# Tuning a two-helix minibinder against an SRPBCC protein

The surface this binder covers is a patch of loops rich in acidic side chains, with a proline among them, short stretches of strand alongside and a helix at one edge. It belongs to an SRPBCC domain-containing protein from Actinomycetota. The binder has 63 residues and meets it with two helices.

Target sequence: MSTGVGVEQEARIAGKQGGGMTVEVSRTLQASVAHVWEVLVSPAGTAALLGEGAVLGGKGQHYYCSDGVSGVLRSYHPLEQLRVSFHETPDSPPSIVEVDLRAEGDATVVDLRHERITDEASVSFLERRWKESLDALAAVAVS

Starting binder: MLAFLKRLLRRLARIAPFFLHKQPELRARGEEGSEEDRRTTRIIRMLSRMMRMTKRMIFALEQ

The two are predicted to dock like this:
């Protein structure tokens, strides 16, 4: 008879089947989806999410952060989803960051998935980055 | 220390886009493999190495 097992899963490893590693972080913001989206695409919210210096342009446009991160806006679905490519350094292969908004009552859950990470040493650094980014986004949303 | 490392990283990050844009332009002109292309590749690699090192130092100091 098998017994119940405590489940502990490293979210960073969950997407390994599809190639590369995945980091997932989420945060519930006490604001409507419409407000969270408005903040997310604002200059302050974009910089909070993607990194200082990032400016969100149109699909296909590059963004550059003050810490050397860069990428391209891949898709943009208002009130629902933002997807960008992500290069940790100029010579890094691209990975993908997807941000999804989901209503939860009067609040919004912001789900961030960073997929196709190839450098295992980066996983804990990126997890910290995204937790800090979502905290910063939340701070902008209440200002 | 930490403030210096963050300033260094920002300075490196301001330089990098120039070389990232330069290399595709060279290659579009048929200059892939030229001395200028190889120099650009070396610079991109050097900047990336410096950024990775600096980022790791910042991360260690902030733990």
């Amino acid at each position: 008879m098998s017994t119940g097992v405590g489940v502990e899963q490293e979210a960073r490893i969950a997407g390994k089947q599809g190639g590369g590693m995945t980091v997932e972080v989420s945060r519930t913001l006490q604001a409507s989806v419409a407000h969270v989206w408005e903040v997310l695409v604002s200059p302050a919210g974009t910089a909070a999410l993607l990194g200082e210096g990032a400016v969100l342009g149109g699909k296909g446009q590059h963004y550059y952060c003050s810490d050397g991160v860069s990428g391209v806006l891949r898709s943009y679905h208002p009130l629902e989803q933002l997807r960008v490519s992500f290069h940790e350094t100029p010579d890094s292969p691209p990975s993908i960051v997807e941000v999804d908004l989901r209503a939860e009552g009067d609040a919004t859950v912001v789900d961030l998935r960073h997929e196709r990470i190839t450098d295992e040493a980066s996983v804990s650094f990126l997890e910290r980055r995204w937790k800090e980014s979502l905290d910063a986004l939340a701070a902008v949303a209440v200002s | 220390m930490l403030a210096f490392l963050k300033r260094l990283l920002r300075r490196l990050a301001r330089i990098a886009p120039f070389f990232l844009h330069k290399q595709p332009e060279l290659r579009a002109r048929g200059e892939e493999g030229s001395e200028e292309d190889r120099r650009t590749t070396r610079i991109i690699r050097m900047l990336s190495r410096m950024m990775r090192m600096t980022k790791r130092m910042i991360f260690a100091l902030e733990q």

Every structure and outcome here is a computational prediction, untested by experiment. Each candidate mutates the best binder so far, called the reference, and is compared with it.

## 1. R45N

Binder Arg45, on helix 2, only grazes the target's Asp91. With asparagine there, the candidate ranks about the same, and the reference stays. Asn45 is just as peripheral, which suggests the position contributes little. A salt bridge appears between binder Arg56 and target Asp119, without evident benefit.

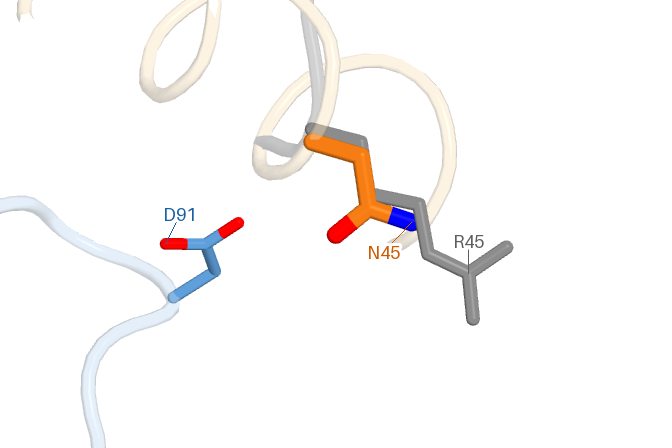
R45N beside target Asp91, with the old side chain gray, the new one orange and target residues blue. Only one of the repeated predictions is pictured each time, with dashes for its possible hydrogen bonds; the text follows the consensus of the predictions, so the two can differ.

## 2. L20F

On helix 1, binder Leu20 rests against the target's Pro90. Phenylalanine is predicted to impair binding. The ring still meets Pro90, and the binder even adds contacts with target Asp119 and Ser124, so the contacts do not explain the loss.

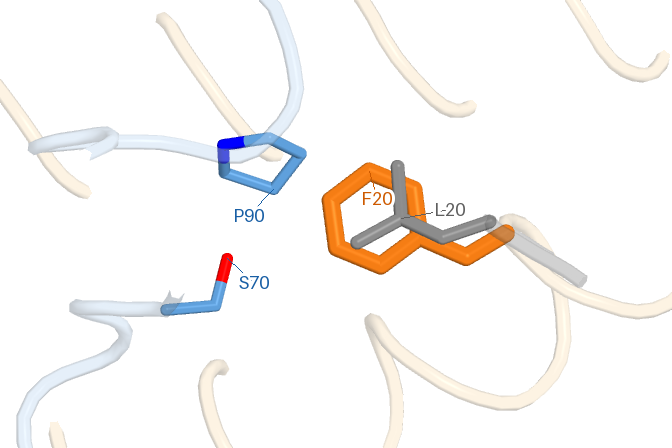
L20F with target Ser70 and Pro90.

## 3. A13L

Binder Ala13, on helix 1, sits against the target's loop residues Ser66 and Asp67. The leucine version ranks far lower. It cannot be placed reliably on the target, probably because the gap fits a methyl group but not a branched chain.

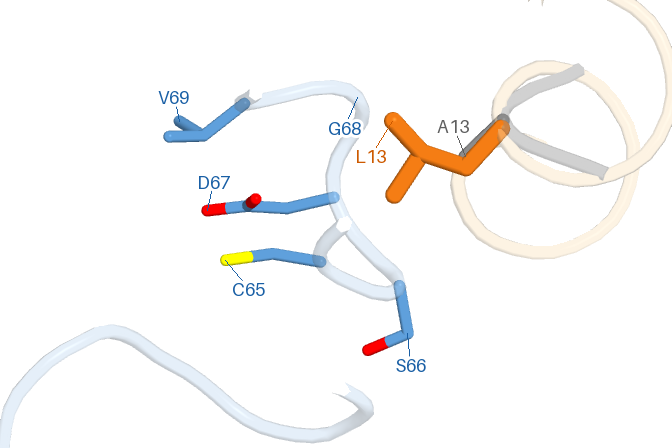
A13L laid onto the reference pose, with target Cys65 through Val69.

## 4. A16F+K55H

Binder Ala16 (helix 1) brushes target Pro90, while Lys55 (helix 2) hydrogen-bonds to the target backbone at Asp67 and Glu88. The pair is predicted to be severely damaging, and no convincing complex emerges. Histidine may be too short to reach that backbone, or phenylalanine too bulky for its site.

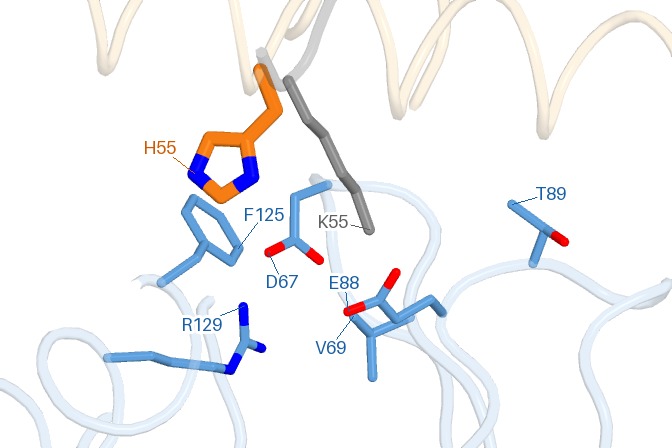
K55H with nearby target residues, including Asp67 and Glu88.

## 5. F59W

Near the end of helix 2, binder Phe59 lies against Phe125 and Arg128 of the target's helix. Tryptophan comes out ahead in the prediction, and this candidate becomes the reference. Trp59 keeps both partners and reaches target Ser124, while binder Glu62 settles against Arg128. The broader ring plausibly covers more of the helix.

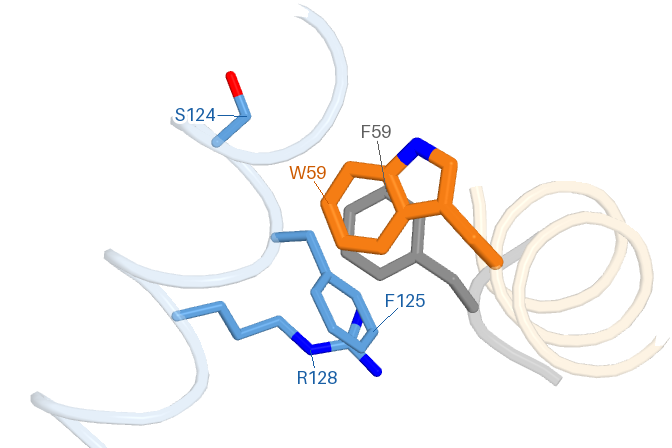
F59W with target Ser124, Phe125 and Arg128.

## 6. S48H

Binder Ser48, on helix 2, hydrogen-bonds to both the side chain and the backbone of target Asp91. The histidine variant is expected to be a weaker binder. His48 spreads across target Thr89 to Ser92, bonding to Thr89 and the Asp91 backbone, but binder Arg52 loses its Thr89 hydrogen bond and Asp91 salt bridge. The larger residue seems to displace a useful neighbor.

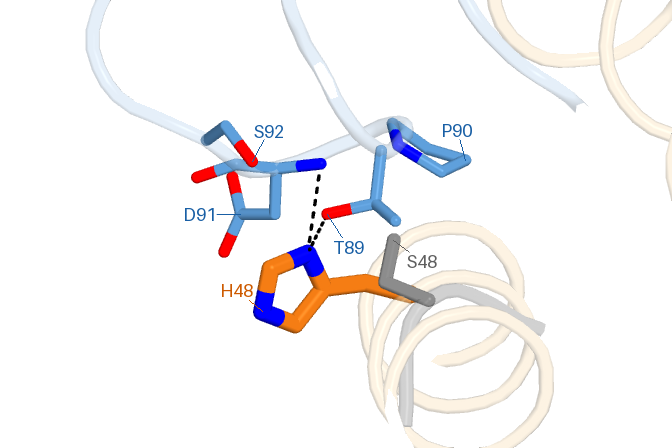
S48H with target Thr89, Pro90, Asp91 and Ser92.

## 7. L9E+R52Y

Binder Leu9 (helix 1) leans on target Asp67, and Arg52 (helix 2) holds target Thr89 and Asp91. This candidate falls far behind in the prediction. Glu9 puts a negative charge beside Asp67, Tyr52 trades the salt bridge for a hydrogen bond to target Asp119, and binder Lys55 lets go of target Glu88. Both mutations make the binder less positive, which likely suits these acidic loops poorly.

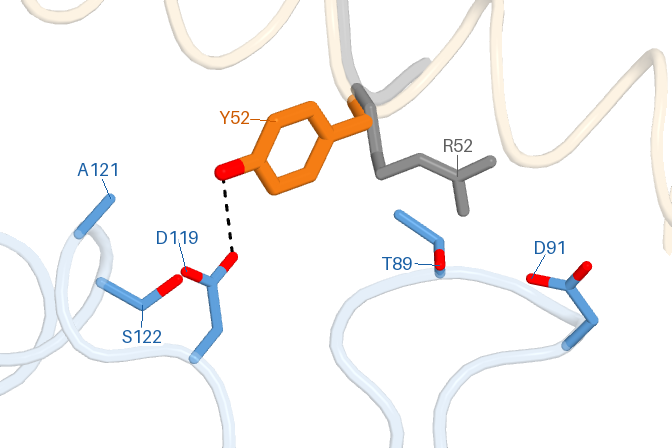
R52Y among target residues including Thr89, Asp91 and Asp119.

## 8. K55Y+E62W

Binder Lys55 bonds to the target's loop backbone, and Glu62, at the tip of helix 2, forms a salt bridge with target Arg128. With both made aromatic, the design ranks far lower and has no dependable binding position. Losing lysine's ammonium group is a plausible cause, though the two effects cannot be separated.

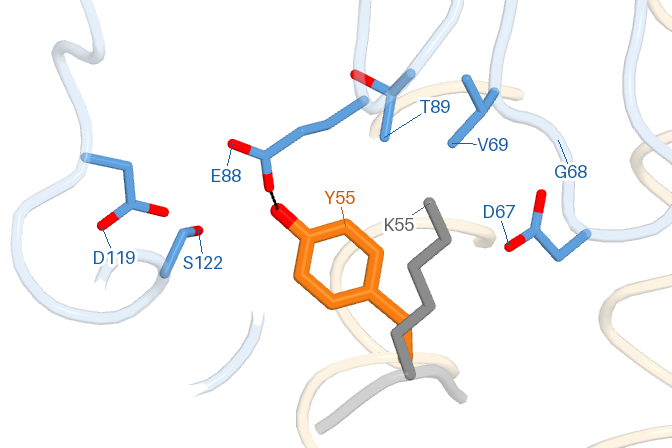
K55Y with surrounding target residues, including Asp67, Glu88 and Thr89.

## 9. A13V+L20N

Binder Ala13 touches target Ser66 and Asp67, and Leu20 touches target Tyr64 and Pro90. Together the mutations are predicted to impair binding greatly, leaving the docking uncertain. Crowding by valine would echo A13L, but asparagine may contribute too.

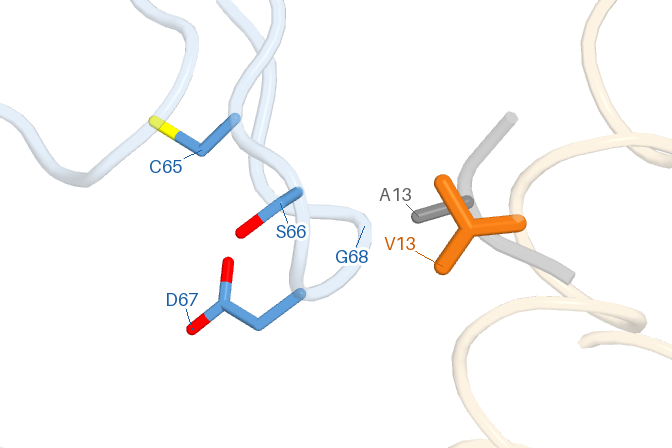
A13V with target Cys65 through Gly68.

## 10. P17R+W59H

Binder Pro17, in helix 1, contacts target Tyr64, and Trp59 covers target Ser124, Phe125 and Arg128. The combination is predicted to be advantageous, and both mutations enter the reference. Arg17 stays on Tyr64 and His59 keeps only Phe125, while binder Ala13 and Glu62 ease away from target Ser66 and Arg128. These thinner contacts do not explain the gain. Removing a proline may steady helix 1, but neither mutation is tested alone.

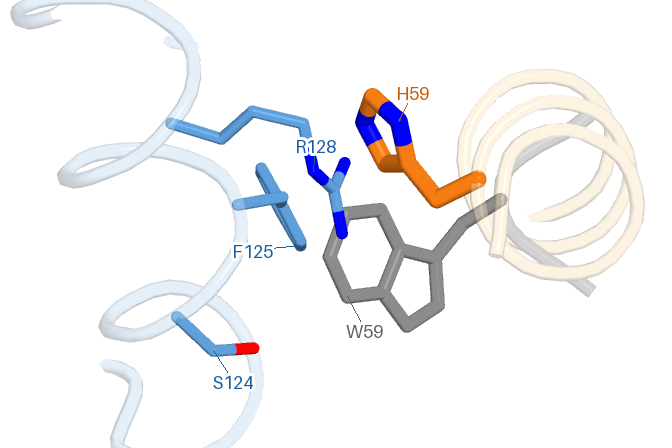
W59H with target Ser124, Phe125 and Arg128.

## 11. E62D

Binder Glu62 now only skims target Arg128. Aspartate is predicted to be tolerated, with no real change in rank, and the reference is kept. The shorter acid makes the same glancing contact, so little appears to depend on its length.

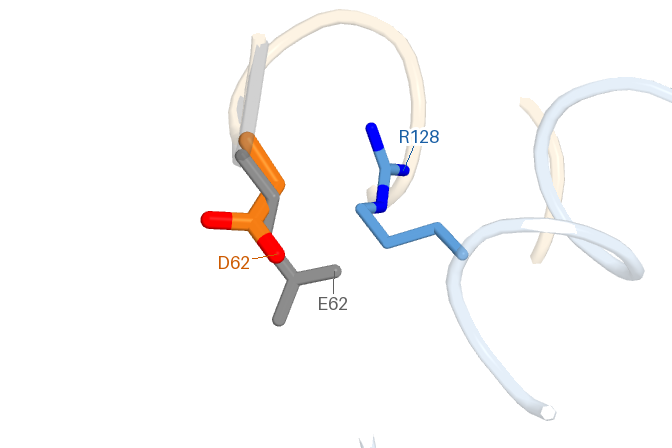
E62D with target Arg128.

## 12. K55R+H59L

Binder Lys55 bonds to the backbone of target Asp67 and Glu88, and His59 rests on target Phe125. The candidate ranks lower. Arg55 preserves the backbone bonds and joins Leu59 against Phe125, so no lost contact accounts for the drop. The site may prefer lysine's compact tip, or a ring at position 59.

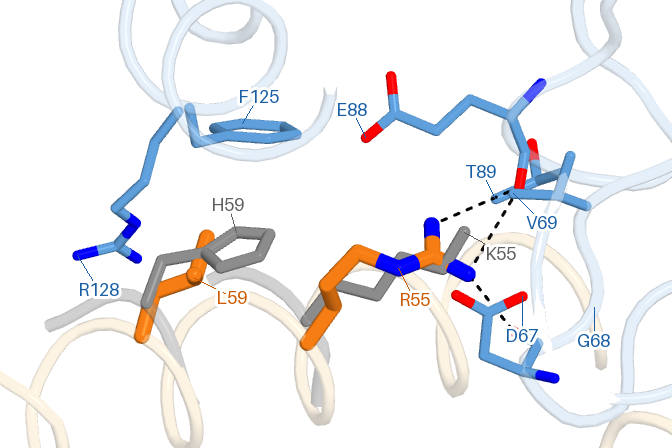
K55R+H59L with target residues including Asp67, Glu88 and Phe125.

## 13. R10P+K55R

Binder Arg10, on helix 1, lies along target Ser66, and Lys55 grips the target's loop backbone. The result is expected to be a weaker binder. Pro10 hardly reaches Ser66 and may distort its helix, while Arg55 behaves as before. Both K55R candidates fall behind, which casts suspicion on that mutation without isolating it.

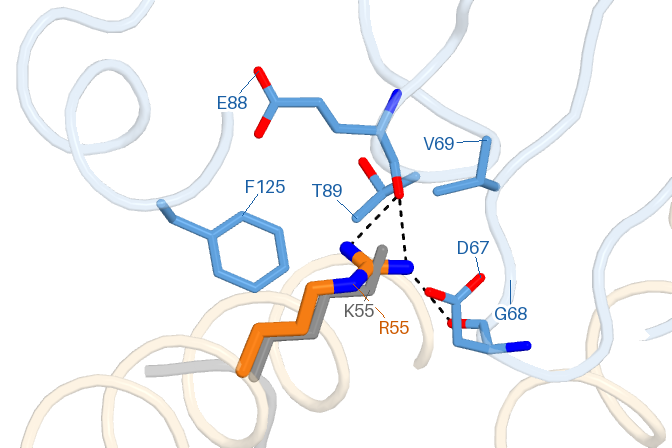
K55R near target Asp67, Glu88, Phe125 and their neighbors.

## 14. R10K+A16L

Binder Arg10 contacts target Ser66, and Ala16 sits at the fringe of target Pro90. This pair comes out far behind in the prediction, with no trustworthy placement. Since lysine is a conservative replacement and A16F also appeared in a steep loss, bulk at position 16 is the likelier cause.

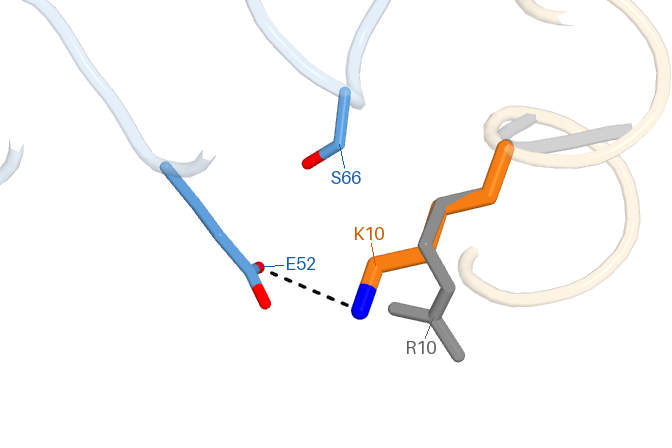
R10K with target Glu52 and Ser66.

## 15. L20S

Binder Leu20 rests on target Pro90. Serine ranks level with the reference and is not carried forward. Ser20 nearly loses touch with Pro90, suggesting that this contact is dispensable, even though the larger phenylalanine carried a cost.

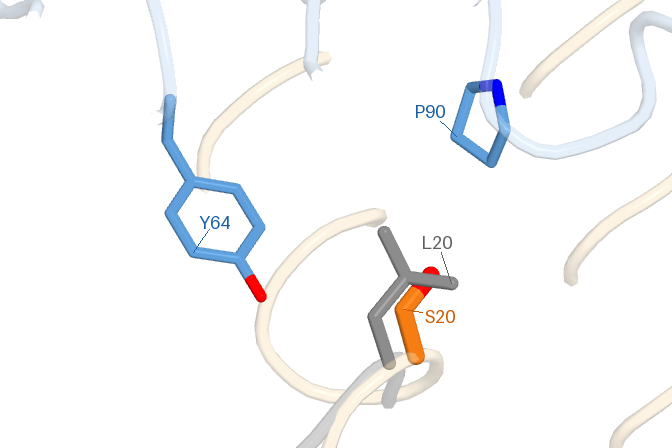
L20S with target Tyr64 and Pro90.

## 16. A16G+P24A

In the binder's helix 1, Ala16 grazes target Pro90 and Pro24 has no lasting target contact. The mutations are predicted to improve binding, giving a new reference. Neither position gains a contact, but binder Ile44 now presses against target Asp91. Glycine may allow a closer approach, or losing the proline may regularize the helix.

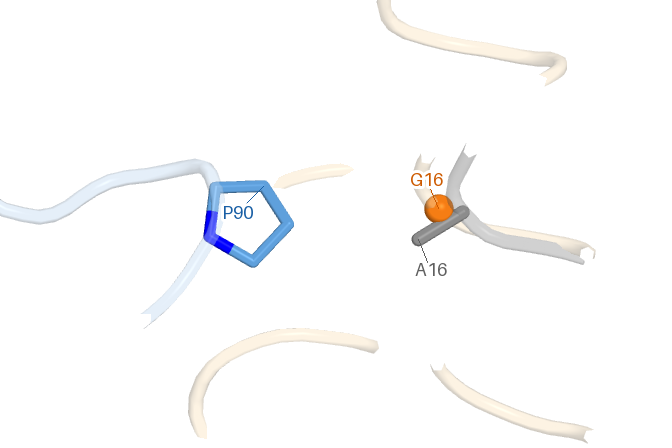
A16G with target Pro90.

## 17. A13R+R56K

Binder Ala13 lightly touches target Cys65 through Gly68, and Arg56, on helix 2, forms a salt bridge with target Asp119. The candidate ranks far lower and finds no well-defined seat on the target. Crowding at position 13 would fit the leucine and valine results, although a disturbed salt bridge could add to it.

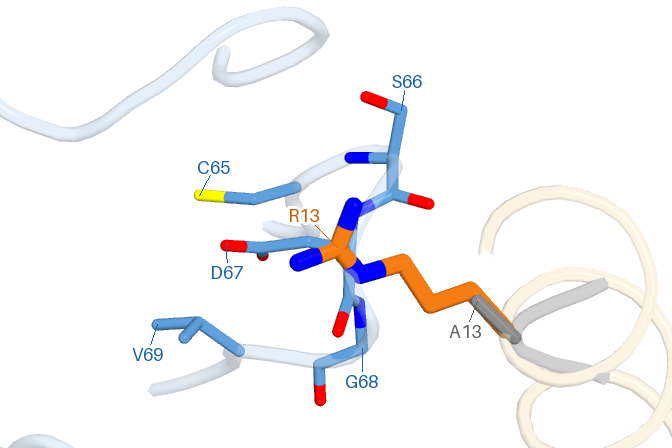
A13R laid onto the reference pose, with target Cys65 through Val69.

## The best design

Candidate 16 is the best overall and ranks far higher than the start, from which it differs by A16G+P17R+P24A+F59H.

Final binder: MLAFLKRLLRRLARIGRFFLHKQAELRARGEEGSEEDRRTTRIIRMLSRMMRMTKRMIHALEQ

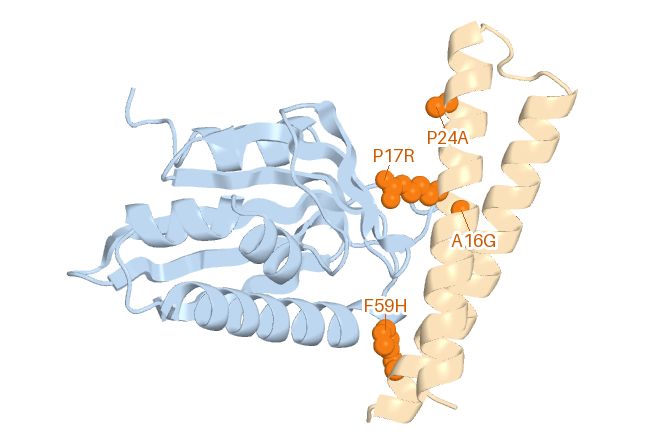
The final complex, with the target pale blue, the binder pale orange and side chains that differ from the start as orange spheres.

## What this target wants from a binder

The predictions favor positive charges and hydrogen-bond donors along helix 2, facing the acidic loops. Binder Lys55 reaches the backbone of target Asp67 and Glu88, Arg52 pairs with target Thr89 and Asp91, and Arg56 bridges to target Asp119. A small serine at binder position 48 bonds to Asp91 while apparently leaving Arg52 room.

Around this polar core, binder Ile44 and Met51 give target Pro90 hydrophobic cover, while Leu9, Arg10 and Arg17 lie against target Asp67, Ser66 and Tyr64, respectively. Every reference has a ring at binder position 59 facing target Phe125. Binder positions 20, 45 and 62 each tolerate a smaller polar residue.

On helix 1, the predictions favor very small residues at positions 13 and 16, and perhaps the removal of prolines. They disfavor bulk at 13, phenylalanine at 20 and histidine at 48. On evidence from paired mutations only, they also argue against enlarging position 16, placing an acid beside target Asp67, or replacing binder Arg52 or Lys55.